# Designing a helical binder for a mixed charged and greasy patch

The target is a carboxypeptidase regulatory-like domain-containing protein from a Planctomycetaceae bacterium. The patch in question poses a mixed chemical problem. Phe65, Leu77 and Tyr78 offer greasy surface, while acidic Asp50, Asp69, Asp98 and Asp100 and basic Arg62 and Arg67 sit close by. A binder has to satisfy both characters at once. The starting point is a 94-residue helical minibinder that lays its first helix across this patch.

Target sequence: MANSKTRYCSHTGLALAALAMLFAQGCHKSEVQLGAVQGEVTLDGQPLADATVRFIPTAGGRTAFGRTDTKGHYKMLYSASASGALVGSMRVEITTGDPDAPTPTEKVPAKYNVSSELTAEVGSKSNVLDFPLTSK

Starting binder sequence: YDEEKFKKEFKKFKKDFLIYVRIIVQEVKEEMKENGSKGNREERIKELVEEAIDDFLNNPKYEYGDKSLLKSPPFRKYIKELMAKRALKELKKQ

The two are predicted to dock like this:
């Protein structure tokens, strides 16, 4: 009995607004907790420019990406409209080569990308996560 | 417009560009899983490119970019089309 009256009331003009609100809330069905992430990457104490940073959640979920500027500073992006990364433990990969090249030239050892030993923990607020890399 | 000038400027930001492409592809793939591949993937990609384009072009990397070119409507259109085409190509590979 209450179902039919409730359905009828929600079918009118409020249905369009409620649908838009539900779709906006439905977009949050990814129900992600994001933390803002920025920091610096250095190689042998020098800023590592034009590097790609990947944050890969160890528990699964969407990979976040960043690129370092000329000062070695990066910020992580999660989606087209949201910055940051999923809260939790991350495997971190840092690459410097052109991903479109047949044999990308890397400035950093494999232990920072293909065989990465880098990890990070992303908290729910702002995170400053630095990666002091060595060429050895 | 001068395509060689556009390509030269684009090369300075190629890795940033590829980041947005990968993010868009991830988002579309997740939506396809939820919606059973309903809807037009190409139109969805174009929508996500519109969400991303200002953040890409206004990135602090202006310090080594040509500001007048980066702000120009023809370059914006060039990048949007390139980003949408690349995202569609990457989506088909996966």
């Amino acid at each position: 009995m209450a179902n039919s009256k409730t359905r009828y009331c929600s079918h009118t003009g409020l249905a369009l607004a409620a649908l838009a609100m539900l779709f906006a809330q439905g977009c949050h069905k990814s129900e992600v907790q994001l933390g803002a992430v920025q920091g610096e990457v250095t190689l042998d104490g020098q800023p590592l420019a034009d590097a790609t940073v990947r944050f890969i959640p160890t528990a699964g979920g969407r990979t976040a990406f960043g690129r370092t500027d000329t000062k070695g500073h990066y910020k992580m992006l999660y989606s087209a409209s949201a910055s940051g990364a999923l809260v939790g433990s991350m495997r971190v990969e840092i690459t410097t080569g052109d991903p479109d090249a047949p044999t990308p030239t890397e400035k950093v050892p494999a232990k920072y990308n293909v065989s990465s030993e880098l990890t990070a923990e992303v908290g729910s607020k702002s995170n400053v996560l630095d990666f002091p890399l060595t060429s050895k | 417009y001068d395509e060689e000038k556009f390509k030269k400027e684009f090369k300075k930001f190629k890795k940033d560009f590829l980041i947005y492409v990968r993010i868009i592809v991830q988002e579309v793939k997740e939506e396809m899983k939820e919606n059973g591949s309903k809807g037009n993937r190409e139109e969805r990609i174009k929508e996500l490119v519109e969400e991303a384009i200002d953040d890409f072009l206004n990135n602090p990397k202006y310090e080594y970019g040509d500001k007048s070119l980066l702000k120009s409507p023809p370059f914006r259109k060039y990048i949007k089309e390139l980003m949408a085409k690349r995202a569609l190509k990457e989506l088909k590979k996966q």

A structure prediction model supplied every structure and every outcome below; nothing was measured in a laboratory. Each candidate is built from the best design so far and compared with it.

1. Does the edge of the interface need its tyrosine? This candidate combines p.Glu9His, p.Glu63Met and p.Tyr64Asp. Glu9 touches nothing on the target and Glu63 only grazes Thr70, but Tyr64 hydrogen-bonds to Arg67 and rests against Thr70. The changes are predicted to be neutral, so the starting design stays. None of the three new residues holds a steady target contact, and binder Ile19 loses its touch on Arg67. Perhaps Tyr64 contributes little here.

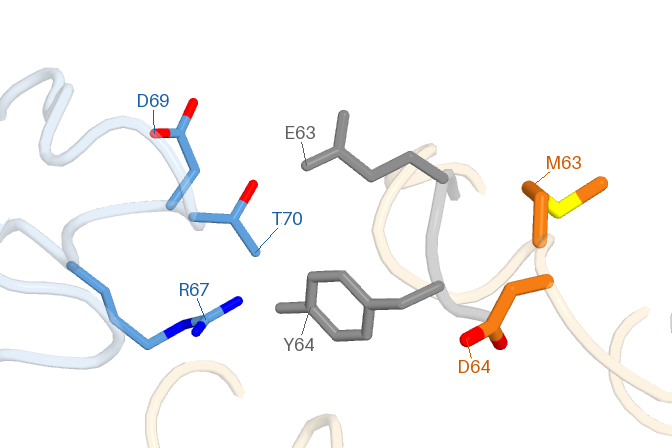
Binder changes p.Tyr64Asp and p.Glu63Met near target Arg67, Asp69 and Thr70, with old side chains gray, new ones orange and target residues blue. Throughout, dashed lines are the polar contacts of just the one model drawn; the discussion ignores those that don't recur across predictions.

2. Can a bigger aromatic ring help on the first helix? The changes are p.Tyr20Trp, p.Glu34Lys and p.Arg86Val. Tyr20 lies against Leu77, Glu34 is free of the target, and Arg86 forms a salt bridge with Asp100. This candidate is predicted to bind worse, and the starting design stays. Trp20 reaches Ala80 as well as Leu77, but Val86 touches nothing and binder Lys14 loses its salt bridge with Asp98. Uncharged valine cannot pair with an aspartate, which may be part of the cost.

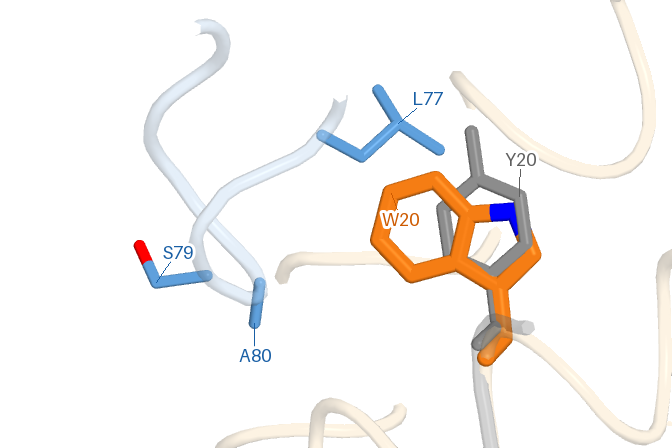
Binder change p.Tyr20Trp beside target Leu77, Ser79 and Ala80.

3. What if three first-helix contacts are altered together? Here come p.Asp16Gln, p.Tyr20Ser and p.Ile23Leu. Asp16 makes a salt bridge with Arg67, Tyr20 covers Leu77, and Ile23 nestles against Phe65, Leu77 and Ser79. Predicted affinity is about unchanged, so the starting design remains the best. Gln16 hydrogen-bonds to Arg67, Ser20 lets go of the target, and Leu23 keeps its neighbors and adds Tyr78. Gains and losses may simply offset each other.

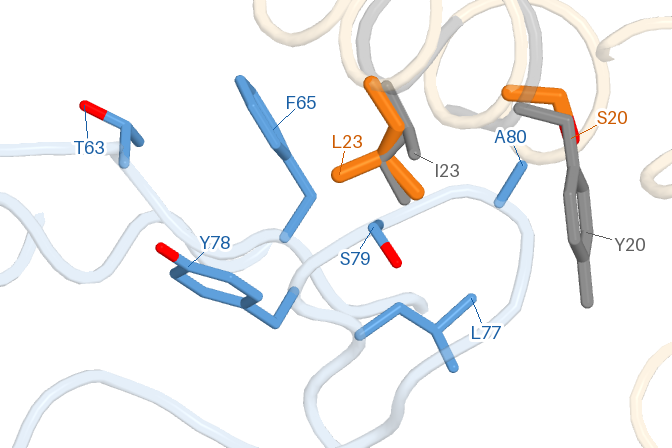
Binder changes p.Ile23Leu and p.Tyr20Ser near target Thr63, Phe65, Leu77, Tyr78, Ser79 and Ala80.

4. Is there room for an aromatic ring at position 19? The candidate carries p.Ile19Tyr, p.Tyr20Glu and p.Leu48Trp. Ile19 sits against Phe65, Gly66 and Arg67, Tyr20 against Leu77, and Leu48 just brushes Ala80. The modelled interface deteriorates sharply, and the starting design stays. The model no longer places the binder with confidence, so there are no new contacts to read. Tyrosine is bulkier and more polar than isoleucine, a possible problem at 19, though the three changes cannot be separated.

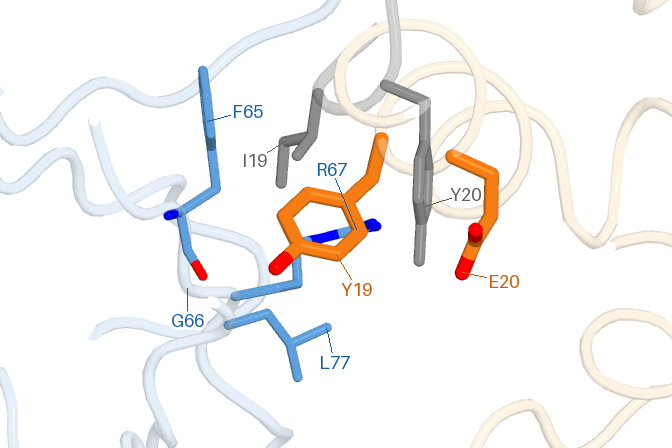
Binder changes p.Ile19Tyr and p.Tyr20Glu near target Phe65, Gly66, Arg67 and Leu77.

5. Does Arg62 need a charged partner? The changes are p.Phe13Tyr, p.Glu30Met and p.Glu63Arg. Phe13 has no steady contact, Glu30 forms a salt bridge with Arg62, and Glu63 grazes Thr70. Together they are predicted to be deleterious, leaving the starting design in place. Met30 still lies along Arg62 but, having no charge, cannot form the salt bridge. Tyr13 and Arg63 find no target contact, and binder Tyr64 loses Thr70. The missing charge pair is a plausible contributor.

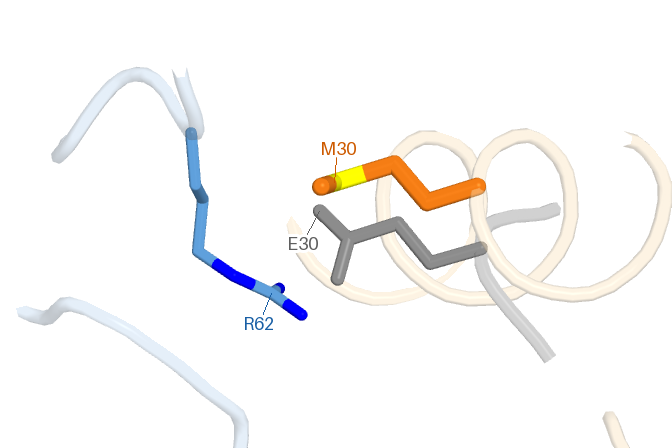
Binder change p.Glu30Met beside target Arg62.

6. Can the salt bridge at position 16 be traded for a greasy side chain? This candidate has p.Asp16Leu, p.Ile23Leu and p.Pro74Asp. Asp16 pairs with Arg67, Ile23 covers Phe65, Leu77 and Ser79, and Pro74 is away from the target. Predicted affinity is higher, and this becomes the best design so far. Leu16 still rests on Arg67, and Leu23 adds Tyr78. Binder Glu63 now sits against Asp69, its side chain hydrogen-bonding to the backbone of Thr70. Extra greasy contact may help, but no single change can take the credit.

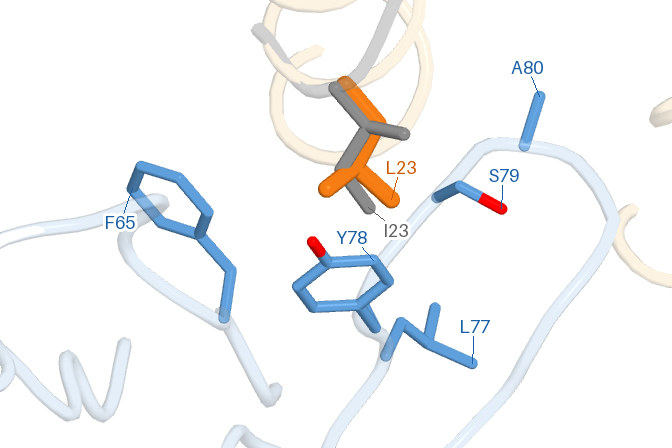
Binder change p.Ile23Leu near target Phe65, Leu77, Tyr78, Ser79 and Ala80.

7. How much side chain can the first helix give up? The changes are p.Lys14Ala, p.Tyr20Phe and p.Leu23Gly. Lys14 forms salt bridges with Asp98 and Asp100, Tyr20 covers Leu77, and Leu23 contacts Phe65, Leu77, Tyr78 and Ser79. The candidate is predicted to bind far worse, so the best design so far is kept. No reliable interface remains to inspect. Alanine removes a charge and glycine an entire greasy side chain; either could matter.

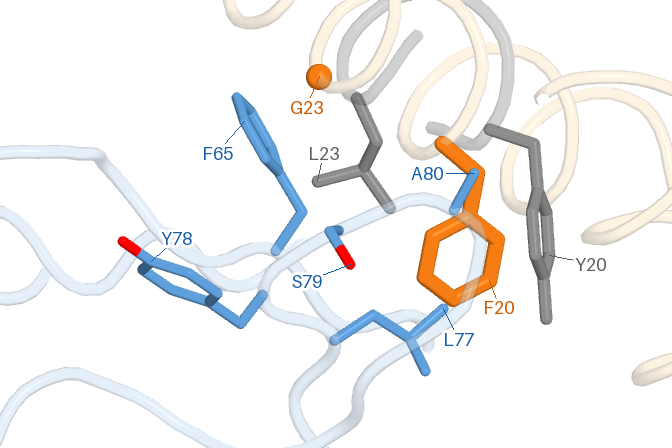
Binder changes p.Leu23Gly and p.Tyr20Phe, laid onto the earlier design's pose, near target Phe65, Leu77, Tyr78, Ser79 and Ala80.

8. Do shorter acids serve Arg62 as well? Here p.Glu27Asp and p.Glu30Asp join p.Phe13Lys. Phe13 rests on Arg67, Glu27 skims Arg62, Ser79 and Ala80, and Glu30 holds its salt bridge with Arg62. The modelled interface deteriorates, and the best design so far stays. Yet both aspartates pair with Arg62, and Asp27 also hydrogen-bonds to the backbone of Ala80. Lys13 loses the target, Leu18 leaves Pro99 and Ile19 leaves Thr52. Those lost contacts may outweigh the polar gains.

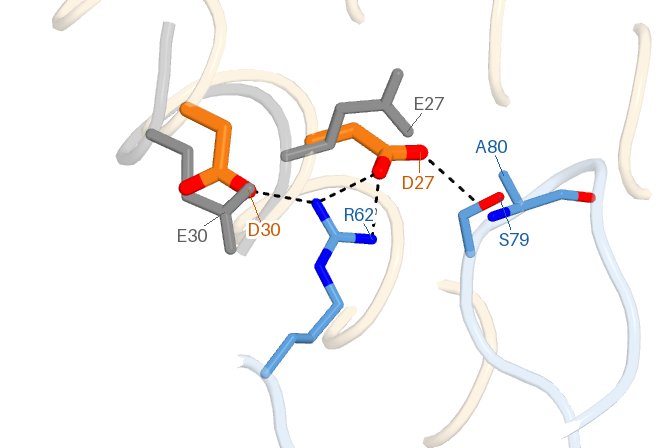
Binder changes p.Glu27Asp and p.Glu30Asp near target Arg62, Ser79 and Ala80.

9. Will a charge be tolerated at position 23? The changes are p.Leu23Asp, p.Glu51Lys and p.Ala52Ile. Leu23 sits among Phe65, Leu77, Tyr78 and Ser79; Glu51 skims Ala80 and Ser81; Ala52 rests on Ala80. Predicted affinity is far lower, and the best design so far holds. The binder's placement is now uncertain. A charged aspartate is a poor match for the greasy neighbors of Leu23, which may explain some of the loss.

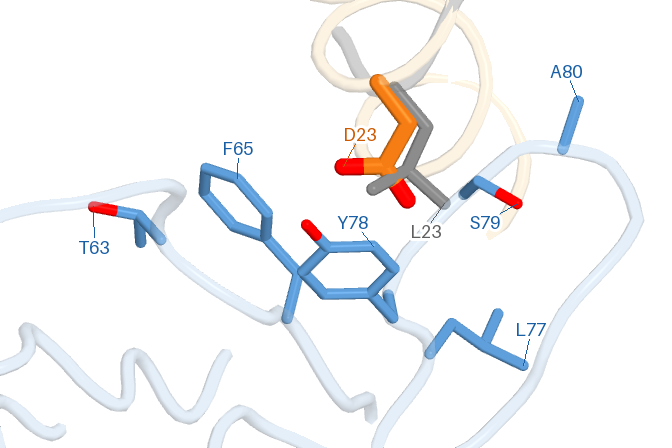
Binder change p.Leu23Asp, laid onto the earlier design's pose, near target Thr63, Phe65, Leu77, Tyr78, Ser79 and Ala80.

10. Do residues away from the target matter? This candidate carries p.Ser68Lys, p.Lys71Ser and p.Lys89Arg, and none of the original residues touches the target. It is nevertheless predicted to bind worse, and does not replace the best design so far. The new residues make no contact either. Elsewhere, binder Leu16 loses Arg67 and Glu63 loses Asp69 and Thr70, while Tyr20 gains Ala80. The contacts do not show why distant changes would cause this.

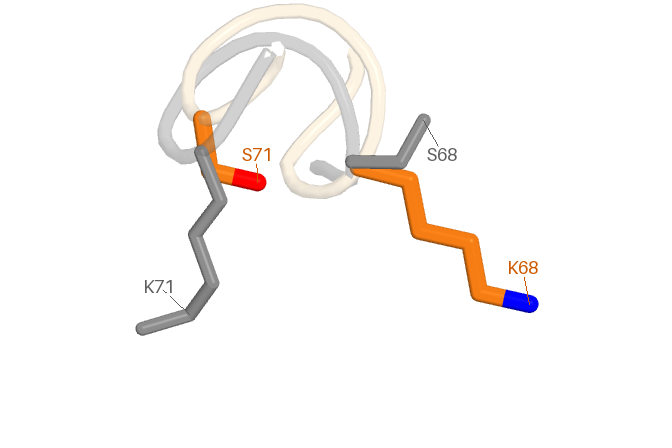
Binder changes p.Ser68Lys and p.Lys71Ser, with the old binder laid onto the new pose and no target residue close enough to draw.

11. Is arginine as good as lysine at position 14? It is tried as p.Lys14Arg, with p.Glu30Leu and p.Glu63Tyr. Lys14 bridges Asp98 and Asp100, Glu30 pairs with Arg62, and Glu63 pairs with Arg67 despite lying near like-charged Asp69. The combination is predicted to be strongly deleterious, so the best design so far remains. Arg14 keeps only Asp98, Leu30 merely lies on Arg62, and Tyr63 touches nothing. Binder Glu27 picks up a salt bridge with Arg62, but the net loss of charge pairing may still hurt.

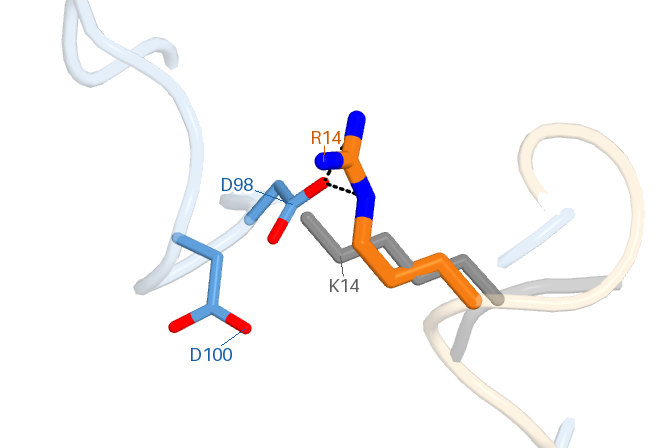
Binder change p.Lys14Arg beside target Asp98 and Asp100.

12. Can position 19 carry a negative charge? The changes are p.Ile19Asp, p.Glu51Trp and p.Arg86Ser. Ile19 contacts Thr52, Phe65, Gly66 and Arg67, Glu51 skims Ala80 and Ser81, and Arg86 pairs with Asp100. The candidate is predicted to bind far worse, and the best design so far stays. The model gives no trustworthy interface. Aspartate loses greasy contact with Phe65, and serine cannot replace arginine's charge; both are possible causes.

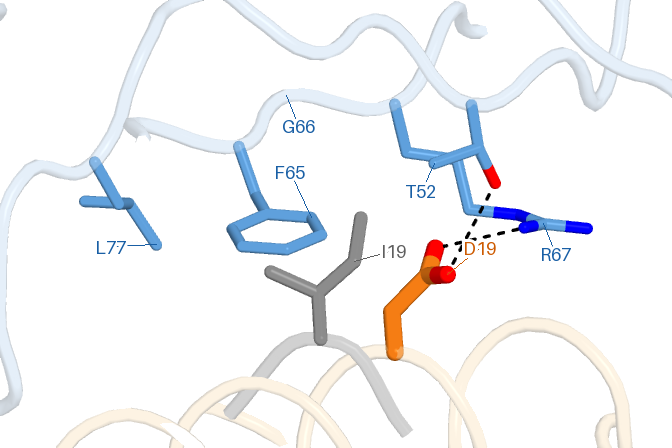
Binder change p.Ile19Asp near target Thr52, Phe65, Gly66, Arg67 and Leu77.

13. What about a positive charge there instead? This time p.Ile19Lys comes with p.Leu48Tyr and p.Ala52Ser. Ile19 has the same four neighbors, Leu48 brushes Ala80, and Ala52 rests on it. The modelled interface deteriorates greatly; the best design so far is unchanged. The binder adopts a different pose, with Lys19 against Leu77 and Tyr48 skimming Phe65. Ser52 stays on Ala80 and hydrogen-bonds to its backbone. Lysine's charge may suit the original pocket poorly.

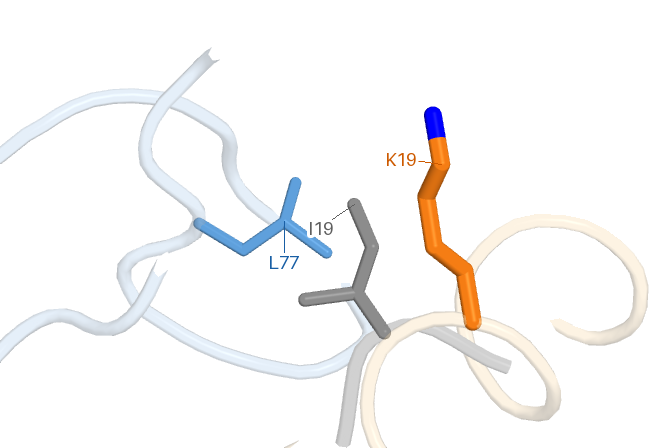
Binder change p.Ile19Lys beside target Leu77, with the old binder laid onto the new pose.

14. Would a polar but uncharged residue fare differently at 19? The candidate has p.Ile19Asn, p.Glu30Ser and p.Ala52Tyr. Ile19 touches Thr52, Phe65, Gly66 and Arg67, Glu30 pairs with Arg62, and Ala52 lies on Ala80. Predicted affinity is much lower, and the best design so far stands. Once more there is no dependable pose. Asparagine's polarity, serine's missing charge and tyrosine's bulk are all possible factors.

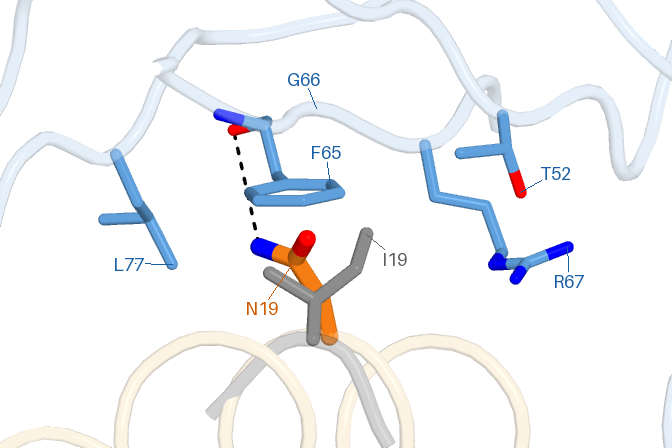
Binder change p.Ile19Asn near target Thr52, Phe65, Gly66, Arg67 and Leu77.

15. Can the second helix add greasy contact? The changes are p.Asp2Ser, p.Asp55Thr and p.Asn59Ile. Asp2 is clear of the target, Asp55 skims Ala80 and Ser81, and Asn59 barely reaches Leu77. Together they are predicted to be beneficial, giving a new best design so far. Ile59 now rests firmly on Leu77, while binder Tyr20 and Leu48 both settle on Ala80. Ser2 and Thr55 make no steady contact. Greasy isoleucine suits Leu77, a likely but unisolated reason.

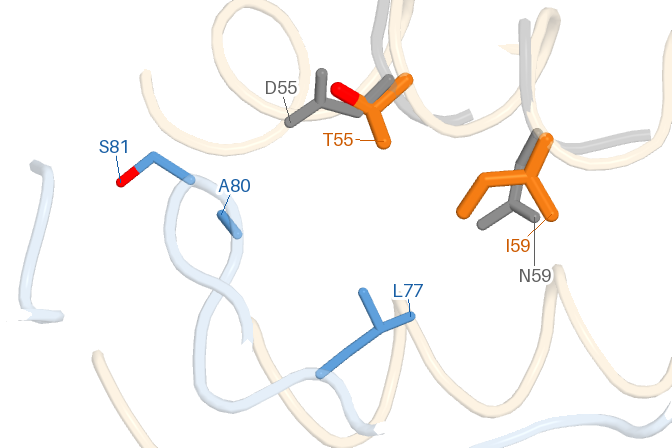
Binder changes p.Asn59Ile and p.Asp55Thr near target Leu77, Ala80 and Ser81.

16. Does Glu63 now earn its place? It is tested by p.Glu63Met, with p.Glu51Lys and p.Lys77Glu. Glu63 forms a salt bridge with Arg67 and sits against Asp69 and Thr70; Glu51 skims Ala80 and Ser81; Lys77 is remote. The candidate is predicted to bind worse, so the best design so far is retained. Met63 keeps only Asp69, Lys51 just skims Ala80, and Glu77 touches nothing. Binder Leu16, Leu48 and Ile59 also lose their partners. Methionine cannot pair with Arg67, a probable part of the loss.

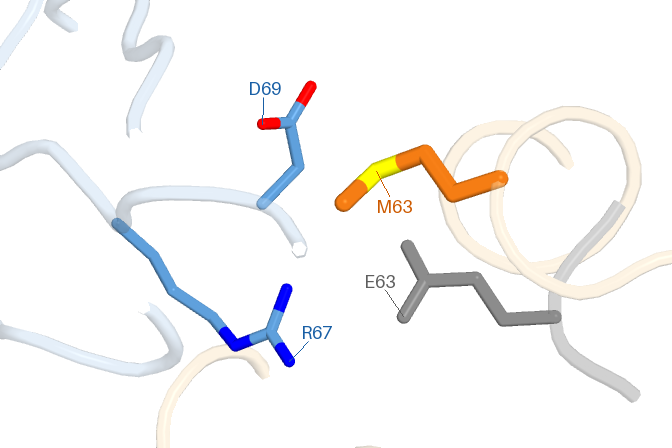
Binder change p.Glu63Met near target Arg67 and Asp69, with the old binder laid onto the new pose.

17. Can hydrogen bonds stand in for the salt bridges at position 14? The changes are p.Lys14Gln, p.Ile24Leu and p.Ala52Gln. Lys14 pairs with Asp98 and Asp100, Ile24 brushes Ala80, and Ala52 rests on Ala80. The modelled interface is much poorer, and the best design so far keeps its place. Gln14 does hydrogen-bond to both aspartates, and Gln52 stays on Ala80, but the pose shifts. Leu24 touches nothing, and Leu48 and Ile59 lose Ala80 and Leu77. Glutamine's lack of charge may matter.

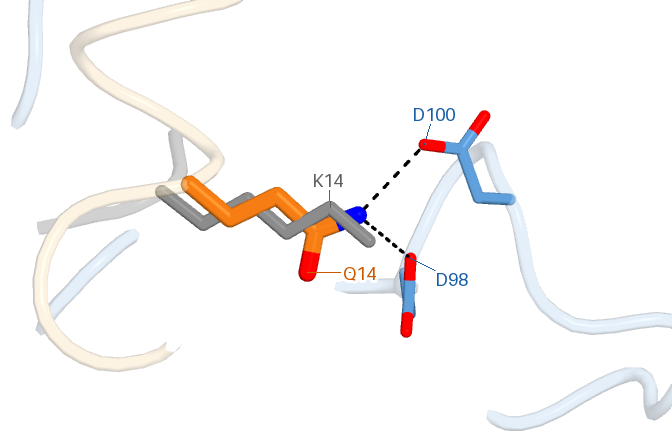
Binder change p.Lys14Gln beside target Asp98 and Asp100.

The overall best is the design from candidate 15, which is predicted to bind far better than the start. It carries p.Asp2Ser, p.Asp16Leu, p.Ile23Leu, p.Asp55Thr, p.Asn59Ile and p.Pro74Asp.

Final binder sequence: YSEEKFKKEFKKFKKLFLIYVRLIVQEVKEEMKENGSKGNREERIKELVEEAIDTFLNIPKYEYGDKSLLKSPDFRKYIKELMAKRALKELKKQ

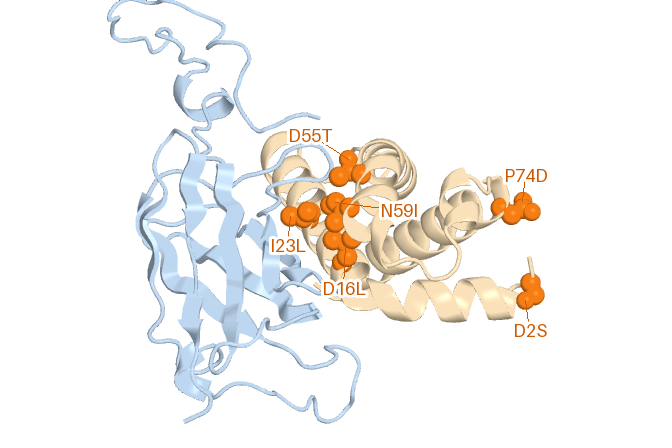
The whole final complex, with the target pale blue, the binder pale orange and the side chains that differ from the start as orange spheres.

What does this target want from a binder? The predictions favor a greasy core flanked by matched charges. Position 19 gives the most consistent signal: isoleucine stays, while tyrosine, aspartate, lysine and asparagine all appear in far worse candidates. Position 23 favors leucine or isoleucine over glycine or aspartate, and isoleucine at 59 looks useful against Leu77.

Around that core, the predictions favor lysine at 14 facing Asp98 and Asp100, arginine at 86 facing Asp100, and an acid at 30 facing Arg62. Glutamate at 63 appears more valuable once it pairs with Arg67; its early replacement was neutral. Not every salt bridge is essential, since position 16 tolerates glutamine or leucine. Position 20 is unclear, and alanine at 52 seems best left alone.

Avoid putting charge or polarity into the greasy core, or removing charge opposite the target's aspartates and Arg62. These lessons remain tentative, because every candidate combined three changes.